# Substitutions in a minibinder against a ClbS/DfsB family protein

The target, a ClbS/DfsB family four-helix bundle protein from a Chloroflexota bacterium: MTNRASTLDEMAEAKASLDERLNRIDEAHGSWEGAIGEWSVAQMLQHMHGWLTEMTTAVERMSAGQRPTPEGVDYSDPEDWNPGFVAERGDQSYEEARAAFDDGHEQFAAAVSAVDPGRFGEGKTINRMVEGVVTHHYVEHSEDLDSFLGGDH

The starting binder, 65 residues long: MRDTVTKFELFIKVFNWAVKKAIEAAGGRYDDDAWDKAFNPDNPEVKAFAARVEAEMERKRRARR

A model of the two together, with the target as the first chain:
Amino acid sequence: MTNRASTLDEMAEAKASLDERLNRIDEAHGSWEGAIGEWSVAQMLQHMHGWLTEMTTAVERMSAGQRPTPEGVDYSDPEDWNPGFVAERGDQSYEEARAAFDDGHEQFAAAVSAVDPGRFGEGKTINRMVEGVVTHHYVEHSEDLDSFLGGDH
Amino acid sequence: MRDTVTKFELFIKVFNWAVKKAIEAAGGRYDDDAWDKAFNPDNPEVKAFAARVEAEMERKRRARR
Repeated sequence: MTNRASTLDEMAEAKASLDERLNRIDEAHGSWEGAIGEWSVAQMLQHMHGWLTEMTTAVERMSAGQRPTPEGVDYSDPEDWNPGFVAERGDQSYEEARAAFDDGHEQFAAAVSAVDPGRFGEGKTINRMVEGVVTHHYVEHSEDLDSFLGGDH
Repeated sequence: MRDTVTKFELFIKVFNWAVKKAIEAAGGRYDDDAWDKAFNPDNPEVKAFAARVEAEMERKRRARR
């Protein structure tokens, strides 16, 4: 069953699992440039926060009966968006980036929690969005963090 | 290094495409049925589009190496 309550629980579980990795990272390691590909962990969190913000807007617009993406917004090449998310957040410390990402997660979860319960279910758009934005994205970056934590640094 | 298409990137591309399909079907307003159909993983058009996107992402990833 993929009702609203279970969907919210799934999001919380994915966040808790990611938090287990993030809690093992101190400020020095969180600011280590190149820890995650070309990013520091702080920059990875800025990238994730950027997507949470875009998708919070999409969920809120869907709830209001509007096109999820504003006219002219095109995510065909999501890699083109990532530098902007990082650049606009600037030189945050790891602590600052973590706090901002945590807030972004809570805003997205709040937007999802405001969606009418009848709009949830297998194959429903909101369930697919939660799966992509939170479940897949957080698991993939948890794997990146495991690699970083297991390597020399 | 990750040698495969990430599920998140694939989701974003398919989501973007599904928005366009639902707009075509429902005239630009959110309609649960139009959106659920356009984003349904069992929909043959969704499967075909996702497969093309995944193949293209893999080609780009290999070429960057």

The site centers on a hydrophobic patch formed by the target's W51, M55, Y75, M129 and V133, bordered by loops and charged side chains. The binder's first helix lies across this patch, while its second helix meets the target between R119 and R128.

All structures and binding effects here are computed rather than measured, and may be mistaken. Each trial is compared with the baseline, the best design so far, and its substitutions are carried forward only where stated.

## The first helix and its surroundings

Which is predicted to bind more strongly, the baseline or a variant with R2E and F15A? Binder R2 pairs with target D144 and hydrogen-bonds to the E140 backbone, while F15 rests against the target's M55, T69, Y75 and M129.

The baseline is predicted to bind more strongly. E2 puts a negative charge near target E140, and A15 makes no lasting contact. Repulsion, lost packing or both could be responsible.

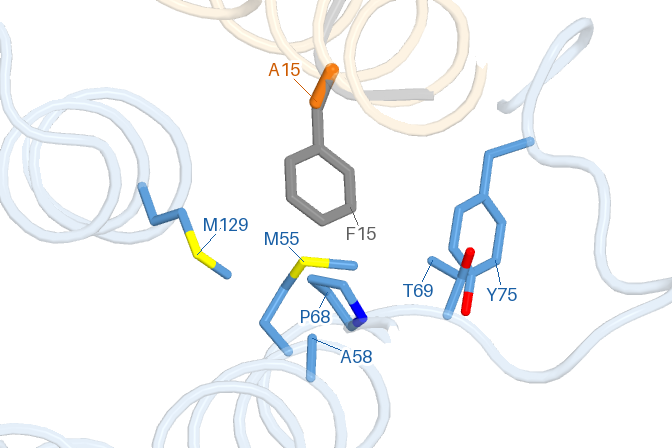
F15A beside target M55, T69, Y75 and M129, with the old side chain gray, the new one orange and target residues blue. Each close-up shows one of several predicted models, with close polar atoms joined by dashes; the text goes by what most predictions agree on, which may be fewer bonds.

Is K20N, which removes the first helix's salt bridge to target D74, likely to hurt the interaction?

No, predicted binding stays about the same. N20 hydrogen-bonds to target R67 instead, which may offset the loss.

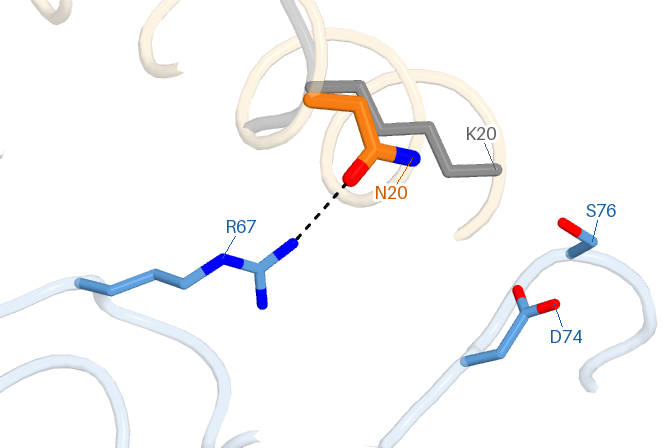
K20N with target R67, D74 and S76.

Is predicted binding lower or higher after I23T, where the isoleucine leans on target R67?

Neither; it is computed to be essentially unchanged. T23 hydrogen-bonds to the same arginine, suggesting that either polar or nonpolar contact serves here.

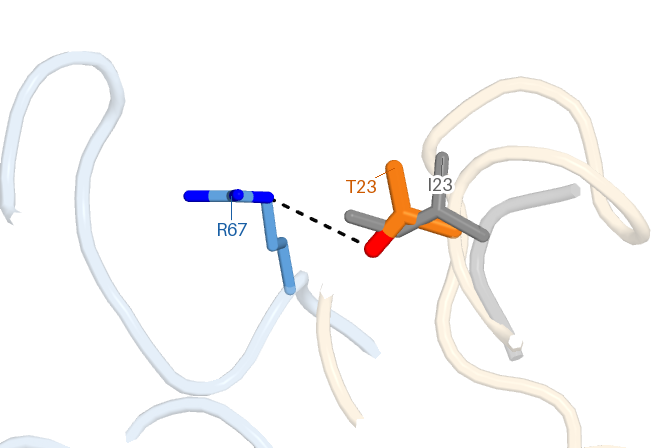
I23T beside target R67.

How does V19R with P41I rank against the baseline? Binder V19 touches target P68, and P41, in a loop, touches target R128.

The baseline has the stronger predicted binding. R19 lies against target T69 instead of P68, I41 stays on R128, and binder I12 loses target M55. Leaving P68, or adding positive charge near R67, may be the cost.

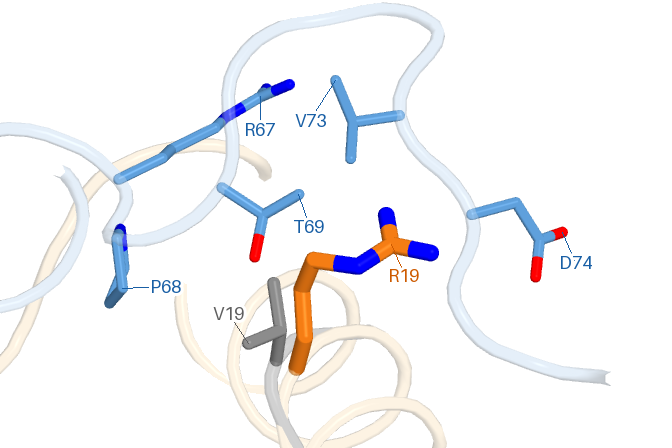
V19R among target R67, P68, T69, V73 and D74.

Would P41I alone, replacing the proline against target R128, do harm?

No, modelled binding holds, although I41 only grazes R128. This points to V19R as the likely liability in the previous pair.

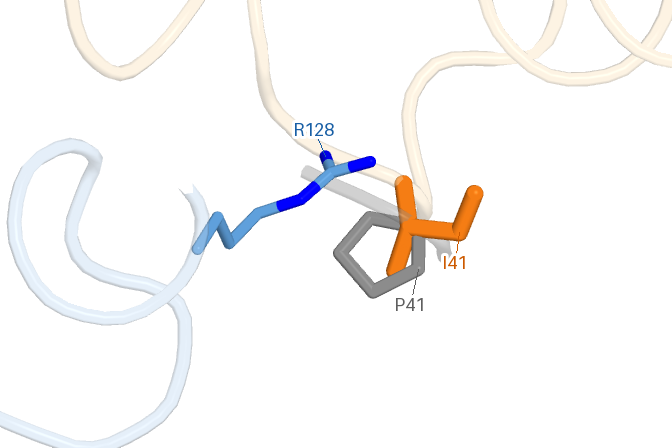
P41I beside target R128.

## The central patch and the Y75 loop

Does computed binding rise or fall with F15K, which replaces the ring lying against target M55, T69, Y75 and M129?

It is predicted to fall sharply. K15 keeps only M55, which binder F11 now loses. A charged, flexible side chain is probably a poor substitute for an aromatic ring in these largely nonpolar surroundings.

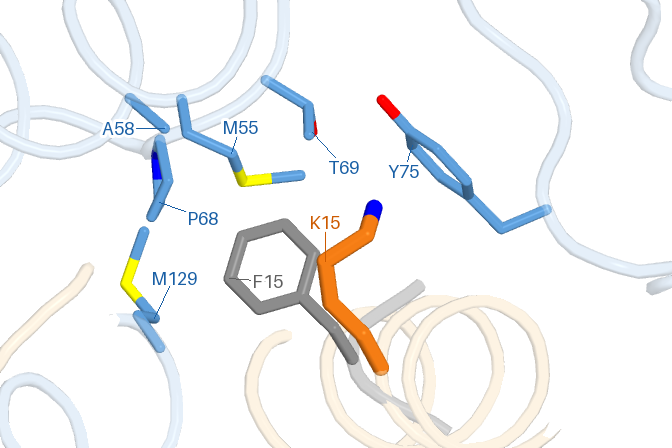
F15K among target M55, T69, Y75 and M129.

Which has the stronger modelled binding, N16I or the baseline? Binder N16 hydrogen-bonds to the target's D74, S76 and Y75 backbone, and also rests on Y75.

The baseline, by a wide predicted margin. I16 still touches Y75, but its side chain cannot form hydrogen bonds. Binder F15 and K20 also lose target Y75 and D74, respectively, suggesting that a polar residue here secures the loop.

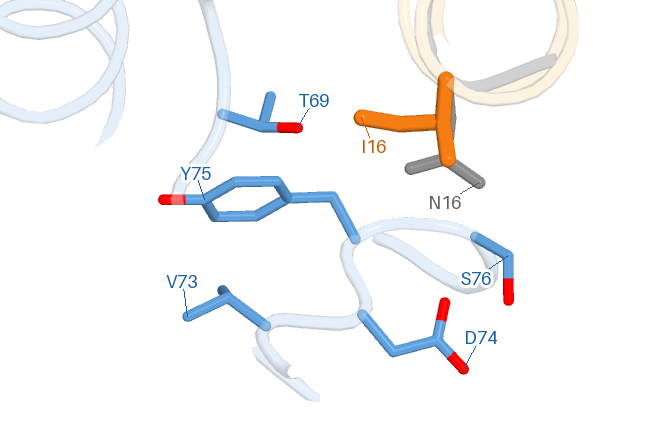
N16I facing target D74, Y75 and S76.

Are F11L and I12A together likely to hurt? Binder F11 covers target M55, M129, G132 and V133, and I12 meets target W51, M55, Y75 and P78.

Yes, predicted binding is far weaker. L11 touches only target H136, and A12 only P78. The smaller side chains probably leave the patch underfilled, though their separate effects are unknown.

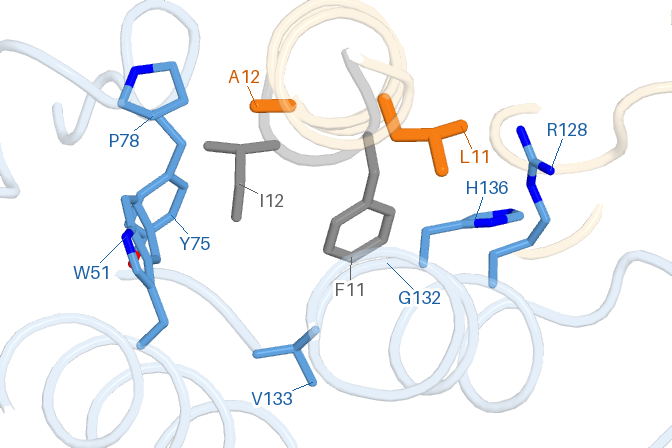
F11L and I12A with target W51, Y75, P78, G132, V133 and H136.

## The rim of the site

Is modelled binding lower or higher after T6S and D32P? Binder T6, in a loop, only brushes target E140, while D32, in the second helix, forms a salt bridge with target R119.

Higher, by prediction, and both substitutions enter the baseline. S6 hydrogen-bonds to E140. P32 rests on R119 and bonds to it through the backbone, while binder D33 and D36 gain salt bridges to that arginine. Proline may steady the start of the helix, but neither substitution can be credited alone.

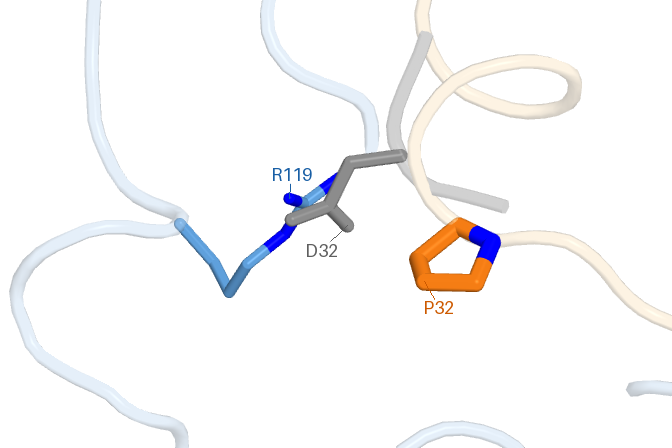
D32P beside target R119.

How does N16S with I23T compare with this baseline? Binder N16 bonds to target D74, Y75 and S76, and I23 touches target R67.

They look equivalent in the predictions. S16 keeps hydrogen bonds to D74 and the Y75 backbone, and T23 bonds to R67. Serine seems to preserve the polar link that isoleucine could not.

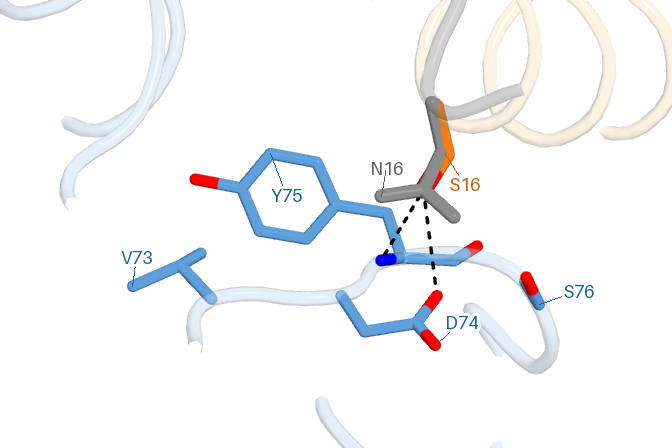
N16S facing target V73, D74, Y75 and S76.

Are I23M and Y30F predicted to weaken the interaction? Binder I23 meets target R67, and Y30, in a loop, lies against target M62, G65, Q66 and P68.

No, binding is expected to stay similar. Both new residues keep the same partners, so the tyrosine hydroxyl appears dispensable.

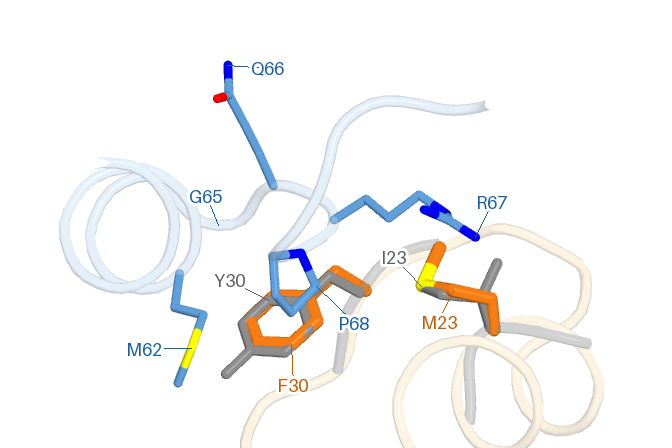
Y30F and I23M with target M62, G65, Q66, R67 and P68.

Does R64N, which removes the third helix's salt bridge to target E79, lower or raise predicted binding?

Neither, as modelled. N64 has no persistent target contact, suggesting that this peripheral charge pair contributes little.

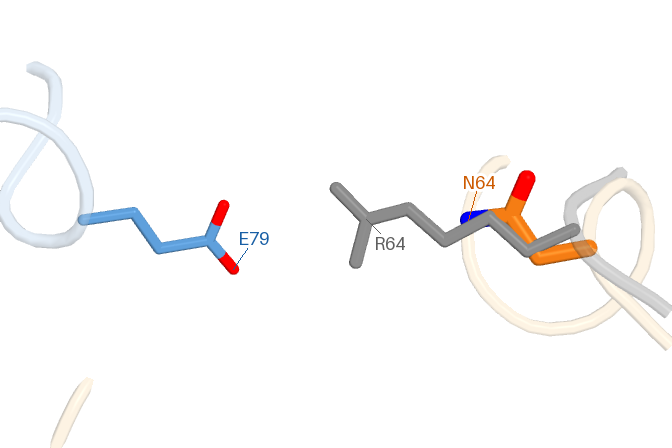
R64N near target E79.

Which ranks higher, the baseline or K7R with V46T? Binder K7 touches target H136 and makes a backbone hydrogen bond to E140, while V46, in the third helix, scarcely reaches target R128.

Neither; their predicted binding is alike. R7 keeps both contacts, plausibly because it is also long and basic and offers the same backbone. T46 makes no regular contact.

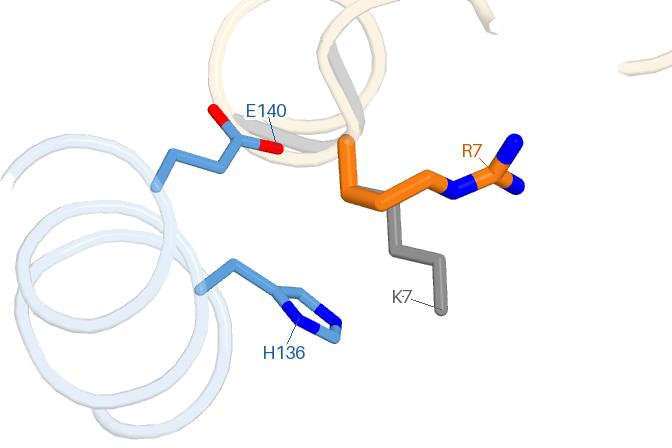
K7R with target H136 and E140.

## The second helix and the first helix's flanks

Is W35L likely to hurt, given that this second-helix tryptophan both touches and hydrogen-bonds to target T125?

No, it is predicted to help, and it joins the baseline. L35 touches T125 without the hydrogen bond, and binder F15 trades target T69 for P68. The smaller side chain may let the helices settle differently, but the contacts do not clearly explain the gain.

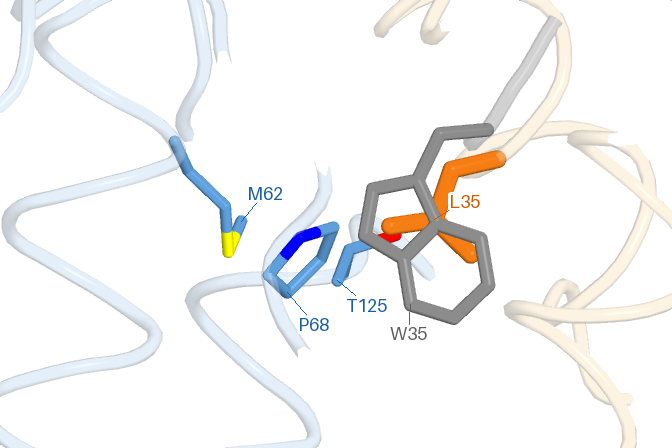
W35L among target M62, P68 and T125.

Is computed binding lower or higher after F15T and P32M? Binder F15 now rests on target M55, P68 and M129, and P32 has a backbone hydrogen bond to target R119.

Predicted binding is much lower. M32 reaches target M62, R119 and T125, but T15 has no stable contact and binder F11 loses target M55. This fits the earlier losses at position 15, although P32M may contribute.

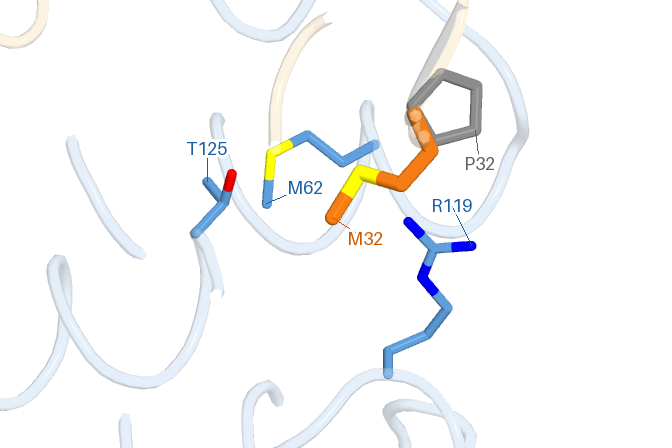
P32M with target M62, R119 and T125.

Which is expected to bind more strongly, V19D or the baseline, whose valine sits against target P68?

The two are computed to be about equal. D19 keeps P68, pairs with target R67 and hydrogen-bonds to T69, while binder N16 loses its bond to target S76. That loss and the cost of stripping water from aspartate may cancel the gains.

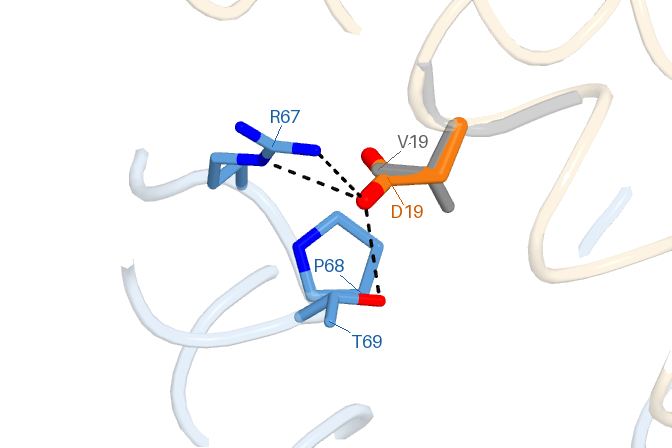
V19D beside target R67, P68 and T69.

Could E9D hurt the interaction? Binder E9 touches the target's P78 and the similarly charged E79.

No, the predicted interaction hardly changes. D9 keeps P78 and remains near E79, so any repulsion probably persists. Binder K13 gains a salt bridge to target D77 without evident benefit.

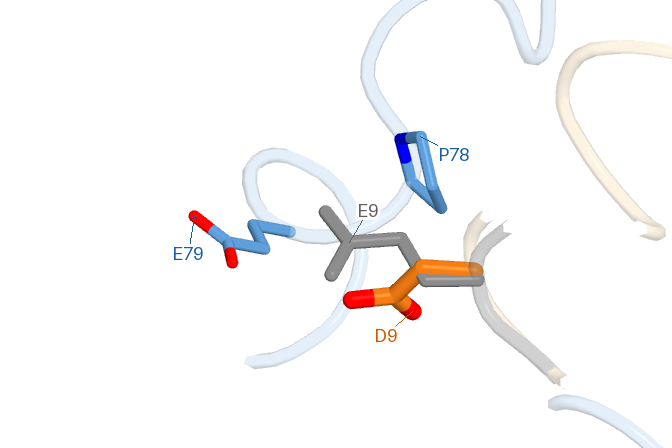
E9D with target P78 and E79.

## The whole interface

The best design carries T6S, D32P and W35L, and is predicted to bind far better than the start, with a confidently modelled interface.

Its sequence: MRDTVSKFELFIKVFNWAVKKAIEAAGGRYDPDALDKAFNPDNPEVKAFAARVEAEMERKRRARR

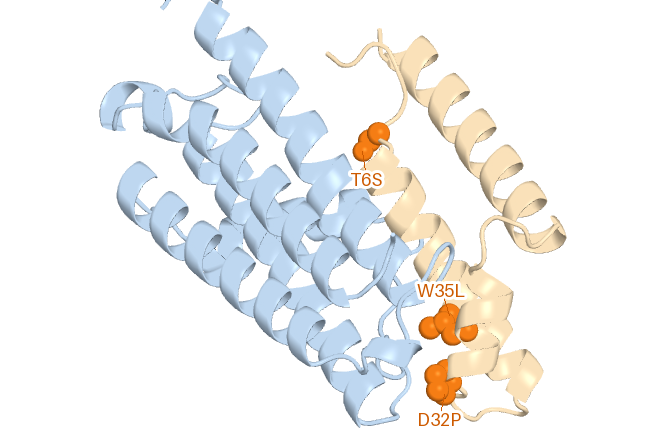
The final complex, with the target pale blue, the binder pale orange and the side chains changed by T6S, D32P and W35L as orange spheres.

What does this target want from a binder?

The predictions favor a helix that covers the central patch with large hydrophobic side chains: F15, the F11 and I12 pair, and presumably F8, which is never varied. Beside them, binder position 16 needs a small hydrogen-bonding residue, asparagine or serine, for the target's loop from D74 to S76.

At the rim, they favor leucine over tryptophan at binder position 35, and S6 together with P32, with acidic D33 and D36 facing target R119. Binder positions 7, 9, 20, 23, 30, 41, 46 and 64 tolerate the substitutions tried.

The changes to avoid are small or charged residues at 15, shrinking 11 and 12 together, a nonpolar residue such as isoleucine at 16, probably arginine at 19, and possibly an acidic residue at 2.